Client: The target is chorismate mutase from Alphaproteobacteria, and the binder is a nanobody. Each chain is numbered sequentially from its first residue.

Target: MSAAELAARRTRIDRIDAVLVRLVAARQRQVALIAGLKAGPESVRDPQRVAAILARVRSAAGRCGLDEALAVAVWRELLERSAEAQQALLRRSDPIGRLDDGQAAGASPSSLSAPRSSMLDGTVVQESS

Starting nanobody: QVQLQESGGGLVQAGGSLRLSCAASGSVSNILRMGWYRQAPGKLRELVAAINKGGDTYYADSVKGRFTISRDNAKNTVYLQMNSLKAEDTAVYYCNAIVGRGGLVYLYWGQGTQVTVSS

In silico complex, binder last:
Amino acid sequence: MSAAELAARRTRIDRIDAVLVRLVAARQRQVALIAGLKAGPESVRDPQRVAAILARVRSAAGRCGLDEALAVAVWRELLERSAEAQQALLRRSDPIGRLDDGQAAGASPSSLSAPRSSMLDGTVVQESS
Amino acid sequence: QVQLQESGGGLVQAGGSLRLSCAASGSVSNILRMGWYRQAPGKLRELVAAINKGGDTYYADSVKGRFTISRDNAKNTVYLQMNSLKAEDTAVYYCNAIVGRGGLVYLYWGQGTQVTVSS
Repeated sequence: MSAAELAARRTRIDRIDAVLVRLVAARQRQVALIAGLKAGPESVRDPQRVAAILARVRSAAGRCGLDEALAVAVWRELLERSAEAQQALLRRSDPIGRLDDGQAAGASPSSLSAPRSSMLDGTVVQESS
Repeated sequence: QVQLQESGGGLVQAGGSLRLSCAASGSVSNILRMGWYRQAPGKLRELVAAINKGGDTYYADSVKGRFTISRDNAKNTVYLQMNSLKAEDTAVYYCNAIVGRGGLVYLYWGQGTQVTVSS
């Protein structure tokens, strides 16, 4: 395998990873909306829902020729981090003295293609004025 | 933008009661959840009570049976009725709103209102 051919395959992987990041960001936004509908952090973890998601992912992976063990491992991690993010949102333990006023979380409603640094703040999204 | 205006804090004797109010104004069409947090000196802020869009409520174990959260949808206002107050309830109480808008989640905080419970 030539060095040029290896570099071309790596470039294609980098492009695929860029798409995956945007899709995971879109998923994260839906998880945040779902969390906002919950009254307290005890409602976040739902083992039946987790099992249903993993079953769907395993089935979809089989249909696409994706290794099922890989798919399950990836979605277990996404689900665990999502549960942690939801609980952090609902507990919101940060000191008030760190609040910056008024900026809405993320970009416009169509921002699936444009990641925002405020979405990576450990407290989920925007803080009020 | 959403603005939160808190009121009802003050000084009260142990065993007494207070009612906190938090009125939301501005872009209030999709408030998903409102709640009360408190922070005492030297402590982390803690979630006290919350009410979601569907009317489900949450209470911290330390306030269950003594505090009641309620909502007036016509006024976009939530209330925290605090009964049987104790010295450990002394804190700044902050109103919080979680708002969904354009597929995004926004958090808003009030300025806080002091509750002081004297023995």

Consultant: Every pose and every binding change discussed here comes from a structure prediction model's view of each variant; nothing has been measured.

Client: Take the first step, R to G at position 33 in CDR1 together with V to I at position 105 in CDR3. How does the pair change binding to the target?

Consultant: It is predicted to erode binding badly, and the starting design stays the best so far. Before the change, R33's side chain hydrogen-bonds to the target's backbone at K38, A39 and L90, while V105 rests against the target's A32 and L33. Afterwards the model finds no dependable placement. Glycine has no side chain to make those bonds, which probably hurts, but the two changes aren't separated.

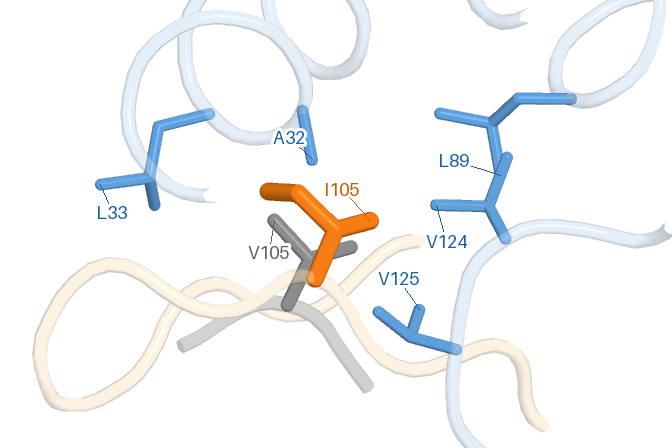
V to I at position 105, old side chain gray and new one orange, near the target's A32, L33, L89, V124 and V125 in blue. Here and below, any dashes link polar atoms that lie close in one sampled model; the description keeps to bonds found in a majority of the models.

Client: Next, on the starting design, K to R at position 53 in CDR2 and G to D at position 103 in CDR3. Does that improve affinity for the target?

Consultant: Yes, predicted affinity improves, and this becomes the best design so far. Position 53 has no lasting target contact before or after. G103 only grazes the target's R29 and L33, whereas D103 settles against R29, where opposite charges plausibly help. The pose shifts, and R33 loses its bond to L90's backbone. Neither change is tested alone.

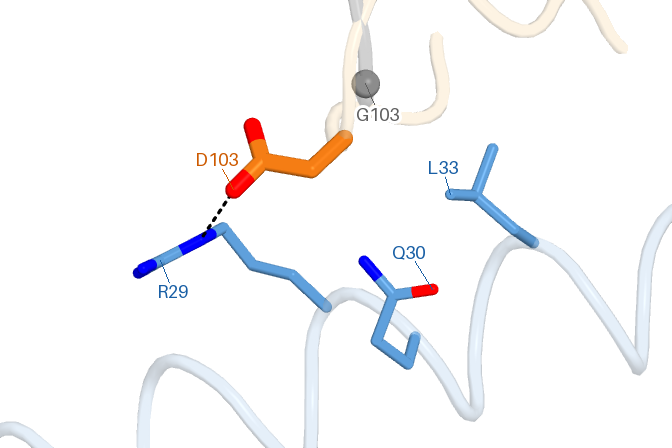
G to D at position 103, near the target's R29, Q30 and L33.

Client: Now two CDR2 changes, D to L at position 56 and Y to K at position 58. Does this variant bind more or less avidly than the best design so far?

Consultant: Far less avidly, by prediction, so it is dropped. Y58 covers the target's A39, G40, P41 and E42, and D56 lightly meets A39. With both replaced, the model can't place the binder reliably. A likely factor is that lysine brings a charge to a patch where A39, G40 and P41 offer it no partner, though the loss of D56 may matter too.

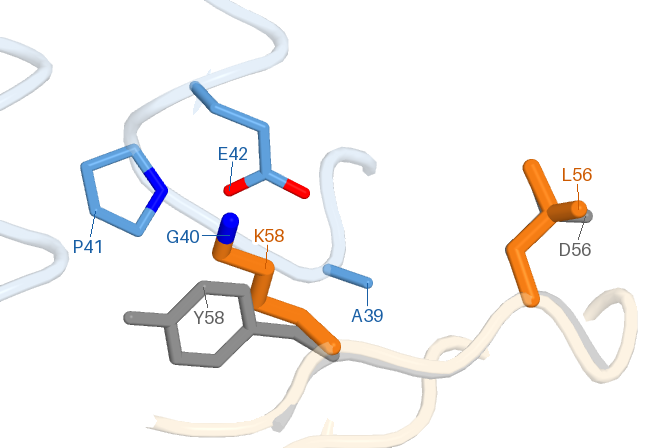
Y to K at position 58 and D to L at position 56, near the target's A39, G40, P41 and E42.

Client: Would I regret ordering L to V at position 32 in CDR1 with V to D at position 105 in CDR3, binding-wise?

Consultant: Probably; predicted binding gets much worse, and the best design so far is unchanged. L32 lies against the target's G36 and L37, and V105 against A32 and L33. No trustworthy pose survives the pair. Aspartate puts a negative charge against greasy residues, a likely source of trouble, but the shorter valine at 32 could contribute.

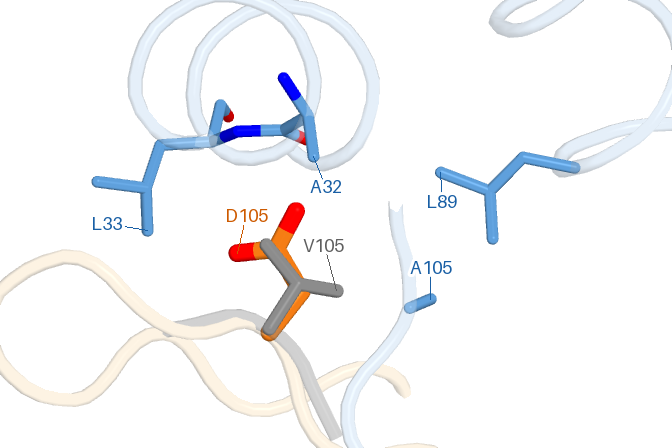
V to D at position 105, near the target's A32, L33, L89 and A105.

Client: What do two CDR3 changes, G to N at position 100 and G to A at position 102, do to binding?

Consultant: They leave predicted binding about as it is, so they aren't carried forward. N100 makes fuller contact with the target's L33 than G100 does, while A102 loses the faint touch G102 has there. The pose shifts, bringing D103 against L33 and L104 against the target's V124. The contacts don't show why these gains count for so little.

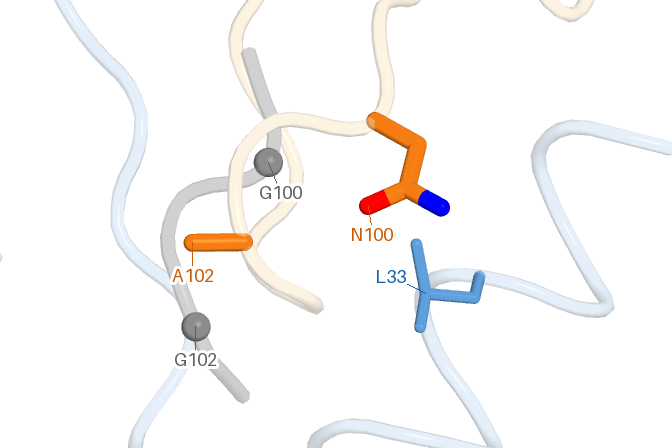
G to N at position 100 and G to A at position 102, near the target's L33.

Client: Y to M at position 58 in CDR2, with Y to D at position 106 in CDR3: does affinity improve?

Consultant: No, predicted affinity holds roughly steady, and the best design so far stays. M58 keeps the target's A39 and G40 but gives up P41 and E42. Y106 sits on the target's Q103; D106 only brushes R116 and S117. In the shifted pose, R33 regains its bond to L90's backbone, and R45 and Y94 reach the target's P109, which may offset the losses.

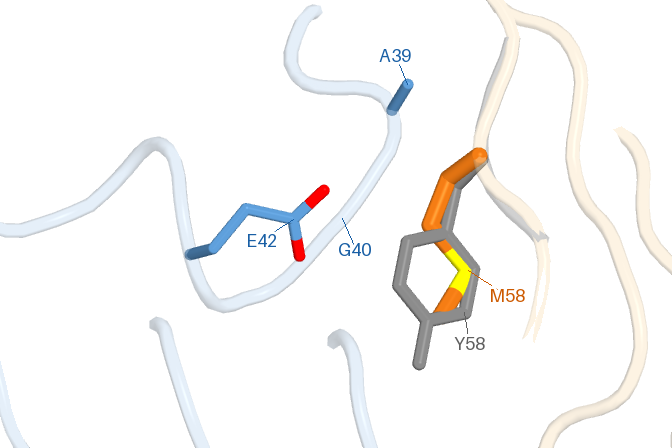
Y to M at position 58, near the target's A39, G40 and E42.

Client: Then N to A at position 52 in CDR2 and L to R at position 104 in CDR3. More avid than the best design so far, or less?

Consultant: More avid, by prediction, and this pair is carried forward. N52's side chain loses its bond to the backbone of the target's L37, but A52 nestles against K38 and A39. R104 reaches the target's V125, despite lying near the like-charged R29. The pose shifts, and L32 gains the target's L33, Y94 gains P109 and L107 gains P95. Those added contacts may explain the improvement; which change earns it is unknown.

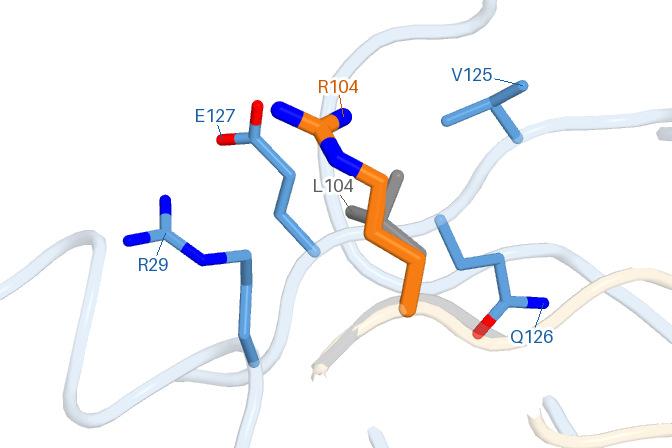
L to R at position 104, near the target's R29, V125, Q126 and E127.

Client: Is L to I at position 32 in CDR1, with G to A at position 102 in CDR3, something I'd regret ordering?

Consultant: Probably; binding is predicted to get worse, so the best design so far stands. L32 touches the target's L33, G36 and L37; I32 keeps only the last two. A102 loses a faint contact with L33. Isoleucine's different shape may fit less well here, and the same change at 102 sat in an earlier pair with a flat result, but this pairing doesn't prove which one is at fault.

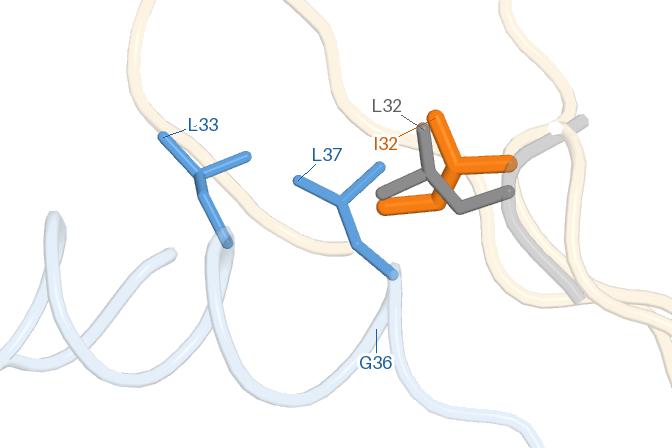
L to I at position 32, near the target's L33, G36 and L37.

Client: How does Y to D at position 58 in CDR2, with Y to F at position 108 in CDR3, affect binding?

Consultant: It erodes predicted binding, and is not kept. D58 still meets the target's A39 and G40 but loses P41 and E42, and Y94 loses P109 as the pose shifts. Position 108 has no lasting contact either way. Aspartate's negative charge near the target's E42 is a plausible cause, since uncharged methionine at 58 appeared in a pair that held steady.

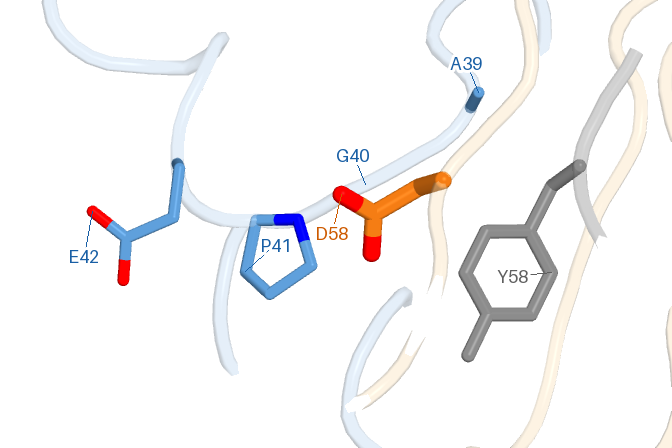
Y to D at position 58, near the target's A39, G40, P41 and E42.

Client: Two CDR3 changes now, I to V at position 98 and R to T at position 104. Is affinity better?

Consultant: No, predicted affinity drops, and the best design so far remains. I98 sits on the target's G36 and L89; V98 only skims G36. T104 gives up V125 for a faint touch on L33. W109 gains the target's R92, but L47 loses R91, Y94 loses P109 and N96 loses its hydrogen bond to S93. Both new side chains are smaller, which probably costs contact.

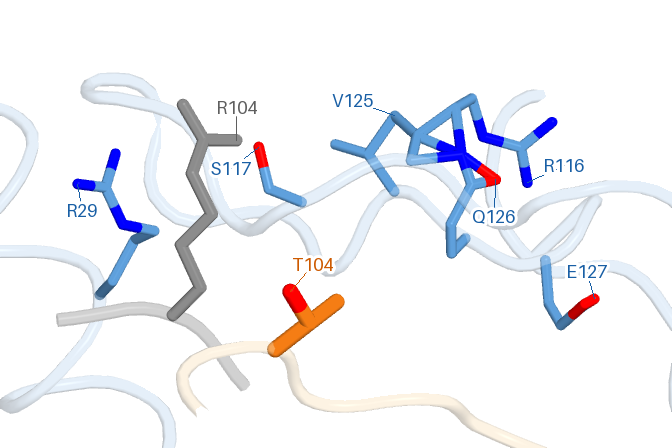
R to T at position 104, near the target's R29, R116, S117, V125, Q126 and E127.

Client: L to P at position 32 in CDR1 and A to M at position 52 in CDR2: more avid or less?

Consultant: Less avid, by prediction, so neither is kept. P32 loses the target's L33 and only skims G36 and L37. M52 adds L37 to the K38 and A39 contacts of A52. Y37 gains the target's L90 and W109 gains R92, yet L47 loses R91, N96 loses its bond to S93 and I98 loses G36. Proline's smaller side chain may cover less here, though the larger methionine could also disturb the fit.

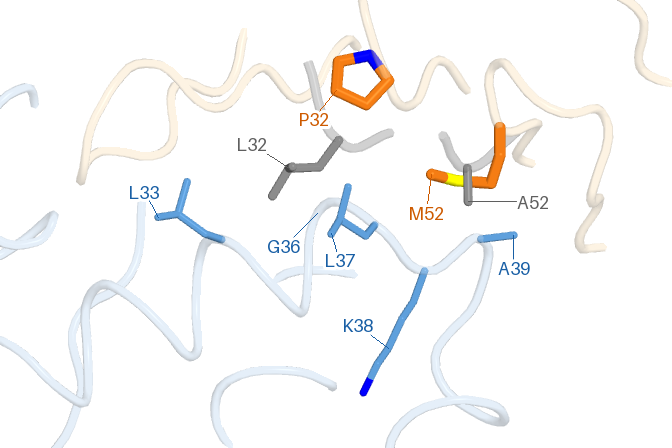
A to M at position 52 and L to P at position 32, near the target's L33, G36, L37, K38 and A39.

Client: Would Y to L at position 58 in CDR2 with I to L at position 98 in CDR3 be a regrettable order?

Consultant: Probably; predicted binding becomes far worse, and the best design so far is untouched. Y58 covers the target's A39, G40, P41 and E42, and I98 sits on G36 and L89. The model finds no reliable pose with both changed. The contacts don't say why such greasy replacements fail so heavily, or which matters more.

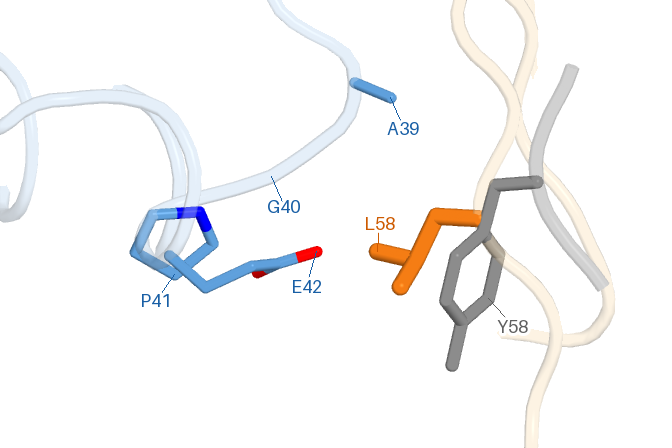
Y to L at position 58, near the target's A39, G40, P41 and E42.

Client: What does A to L at position 50 in CDR2, with N to S at position 96 in CDR3, do to binding?

Consultant: It erodes predicted binding severely, so the pair is dropped. A50 lightly meets the target's A39, and N96 hydrogen-bonds to S93. Neither contact can be traced afterwards, because no placement is dependable. Leucine's extra bulk may crowd a tight spot, but the shorter serine could equally be to blame.

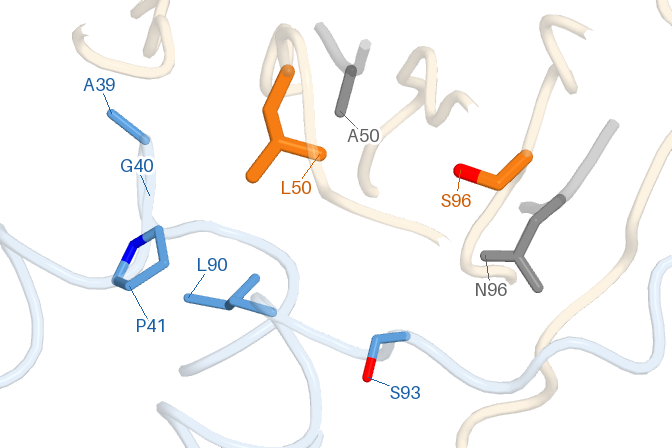
A to L at position 50 and N to S at position 96, near the target's A39, G40, P41, L90 and S93.

Client: Two more CDR3 changes, N to Y at position 96 and L to E at position 107. Does affinity go up?

Consultant: No, predicted affinity falls sharply, and the best design so far stays. N96 bonds to the target's S93, while L107 rests on L89 and P95. The variant has no reliable pose. Glutamate places a charge where the target offers greasy surface, a probable penalty, though the much larger tyrosine at 96 may add its own.

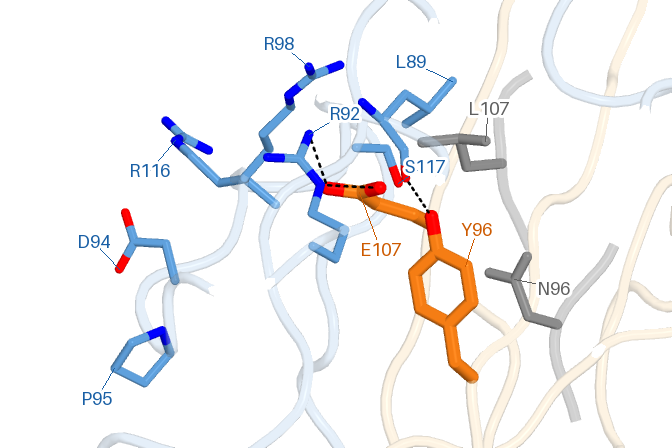
L to E at position 107 and N to Y at position 96, near the target's L89, R92, D94, P95, R98, R116 and S117.

Client: D to E at position 56 in CDR2 and Y to H at position 108 in CDR3: does the target hold this variant more or less avidly?

Consultant: About equally, by prediction, so the changes aren't adopted. D56 only grazes the target's A39; E56 settles against it, and its side chain bonds to A39's backbone and to S43. Position 108 has no lasting contact either way. Q39 gains the target's I96 and L44 gains P95, but L32 loses L33, L47 loses R91 and N96 loses S93. Gains and losses may simply cancel.

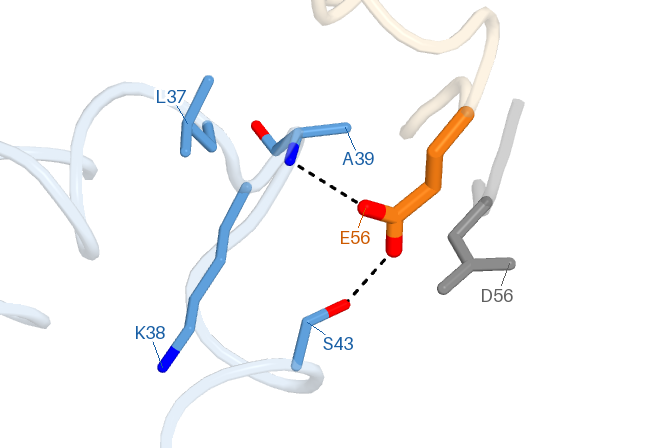
D to E at position 56, near the target's L37, K38, A39 and S43.

Client: Is M to I at position 34 in CDR1, with V to Y at position 105 in CDR3, one to regret?

Consultant: No, predicted binding improves, and this becomes the best design so far. Position 34 has no lasting target contact before or after. V105 rests on the target's A32 and L33; Y105 gives up L33 but covers A32, I96 and L99. Its side chain bonds to I96's backbone, and its own backbone bonds to Q103. R104 gains a salt bridge with the target's D100, and Y106 meets G102 and Q103. Tyrosine's mix of aromatic surface and polarity plausibly suits this site, though M34I isn't ruled out as a contributor.

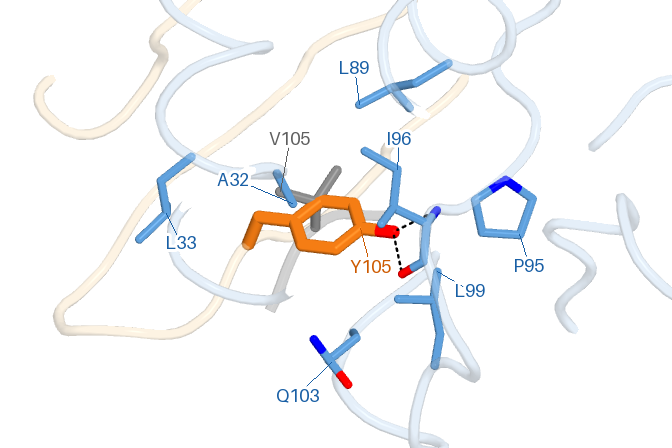
V to Y at position 105, near the target's A32, L33, L89, P95, I96, L99 and Q103.

Client: How do Y to W at position 105 and L to P at position 107, both in CDR3, change binding?

Consultant: They erode predicted binding badly, and are not kept. The pose is a different one. W105 bonds to the backbone of the target's A32 and touches A32, L33, L89 and S93, but loses I96, L99 and Q103. L107 sits on L89, P95 and L99 and shares backbone bonds with Q103 and A105; P107 retains none of this, meeting only S93. Proline's limited backbone bonding is a likely handicap, but tryptophan's bulk may matter too.

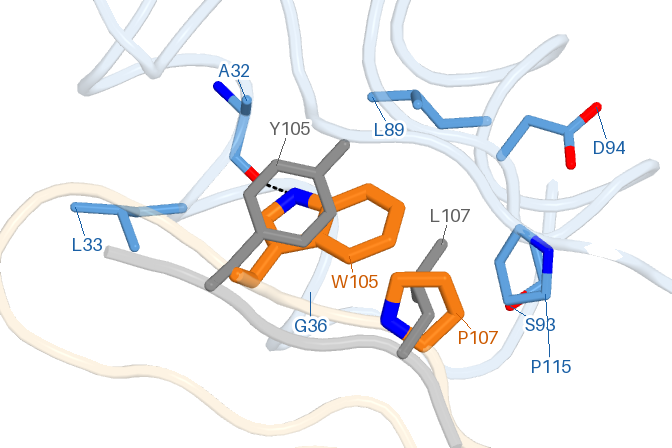
Y to W at position 105 and L to P at position 107, near the target's A32, L33, G36, L89, S93, D94 and P115.

Client: And A to L at position 52 in CDR2 with L to T at position 107 in CDR3: does affinity improve?

Consultant: No, predicted affinity drops steeply, and the best design so far holds. L52 adds the target's L37 to K38 and A39. T107, however, merely brushes D100, G102 and Q103, losing L107's greasy contacts and backbone bonds. R33 loses its bond at L90, R104 its salt bridge and Y105 its backbone bond to Q103. Threonine is smaller and more polar than leucine, which probably suits this surface poorly; leucine at 52 may add to the damage.

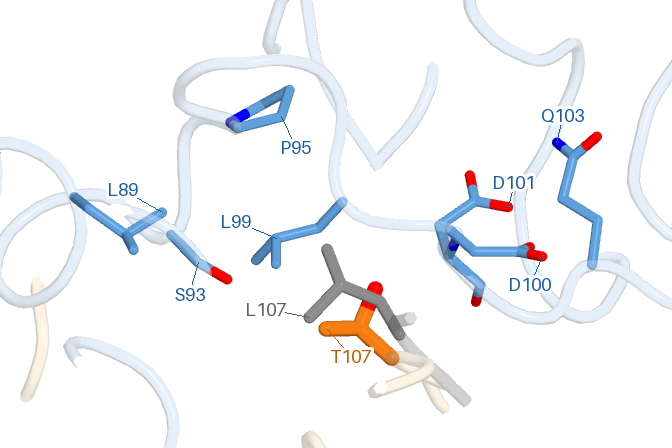
L to T at position 107, near the target's L89, S93, P95, L99, D100, D101 and Q103.

Client: Which design is the best overall, and how does it differ from the start?

Consultant: It is the one with I34 and Y105, which also carries A52, R53, D103 and R104 from the earlier steps. It is predicted to bind far better than the starting design.

Final nanobody: QVQLQESGGGLVQAGGSLRLSCAASGSVSNILRIGWYRQAPGKLRELVAAIARGGDTYYADSVKGRFTISRDNAKNTVYLQMNSLKAEDTAVYYCNAIVGRGDRYYLYWGQGTQVTVSS

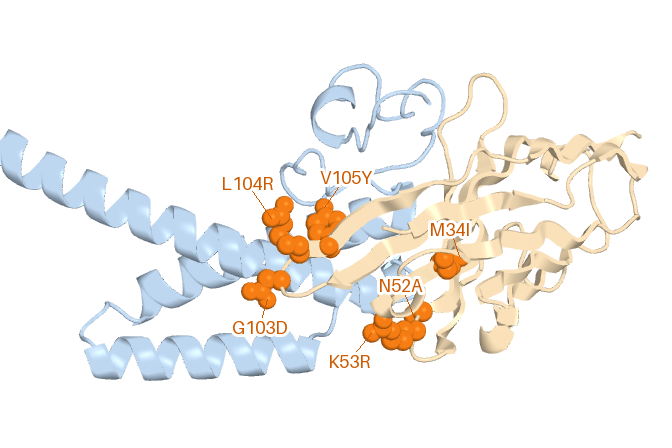
The whole final complex, target pale blue and binder pale orange, with the side chains that differ from the start as orange spheres.

Client: So what does this target want from a binder?

Consultant: The predictions favor a greasy core with polar anchors around it. At 107, leucine meets the target's L89, P95 and L99; glutamate, proline and threonine all sit in variants that fall far behind. At 32, leucine looks preferable to valine, isoleucine or proline, and at 98 isoleucine looks preferable to valine or leucine. Since every step pairs two changes, these are leanings, not proofs.

At 105, tyrosine is favored for combining aromatic contact with hydrogen bonding; isoleucine, aspartate and tryptophan all appear in losing pairs. At 58, tyrosine covers A39 to E42. Methionine may be tolerated, while lysine, aspartate and leucine come with losses.

For anchors, keep R33, whose side chain bonds to the target's backbone, and N96, which bonds to S93. D103 lies near R29 and bonds to Q30 in the final model, and R104 pairs with D100. Small alanines look safest at 50 and 52, as larger replacements there accompany losses. Above all, avoid placing charges against the greasy patches, and avoid trimming side chains that fill them.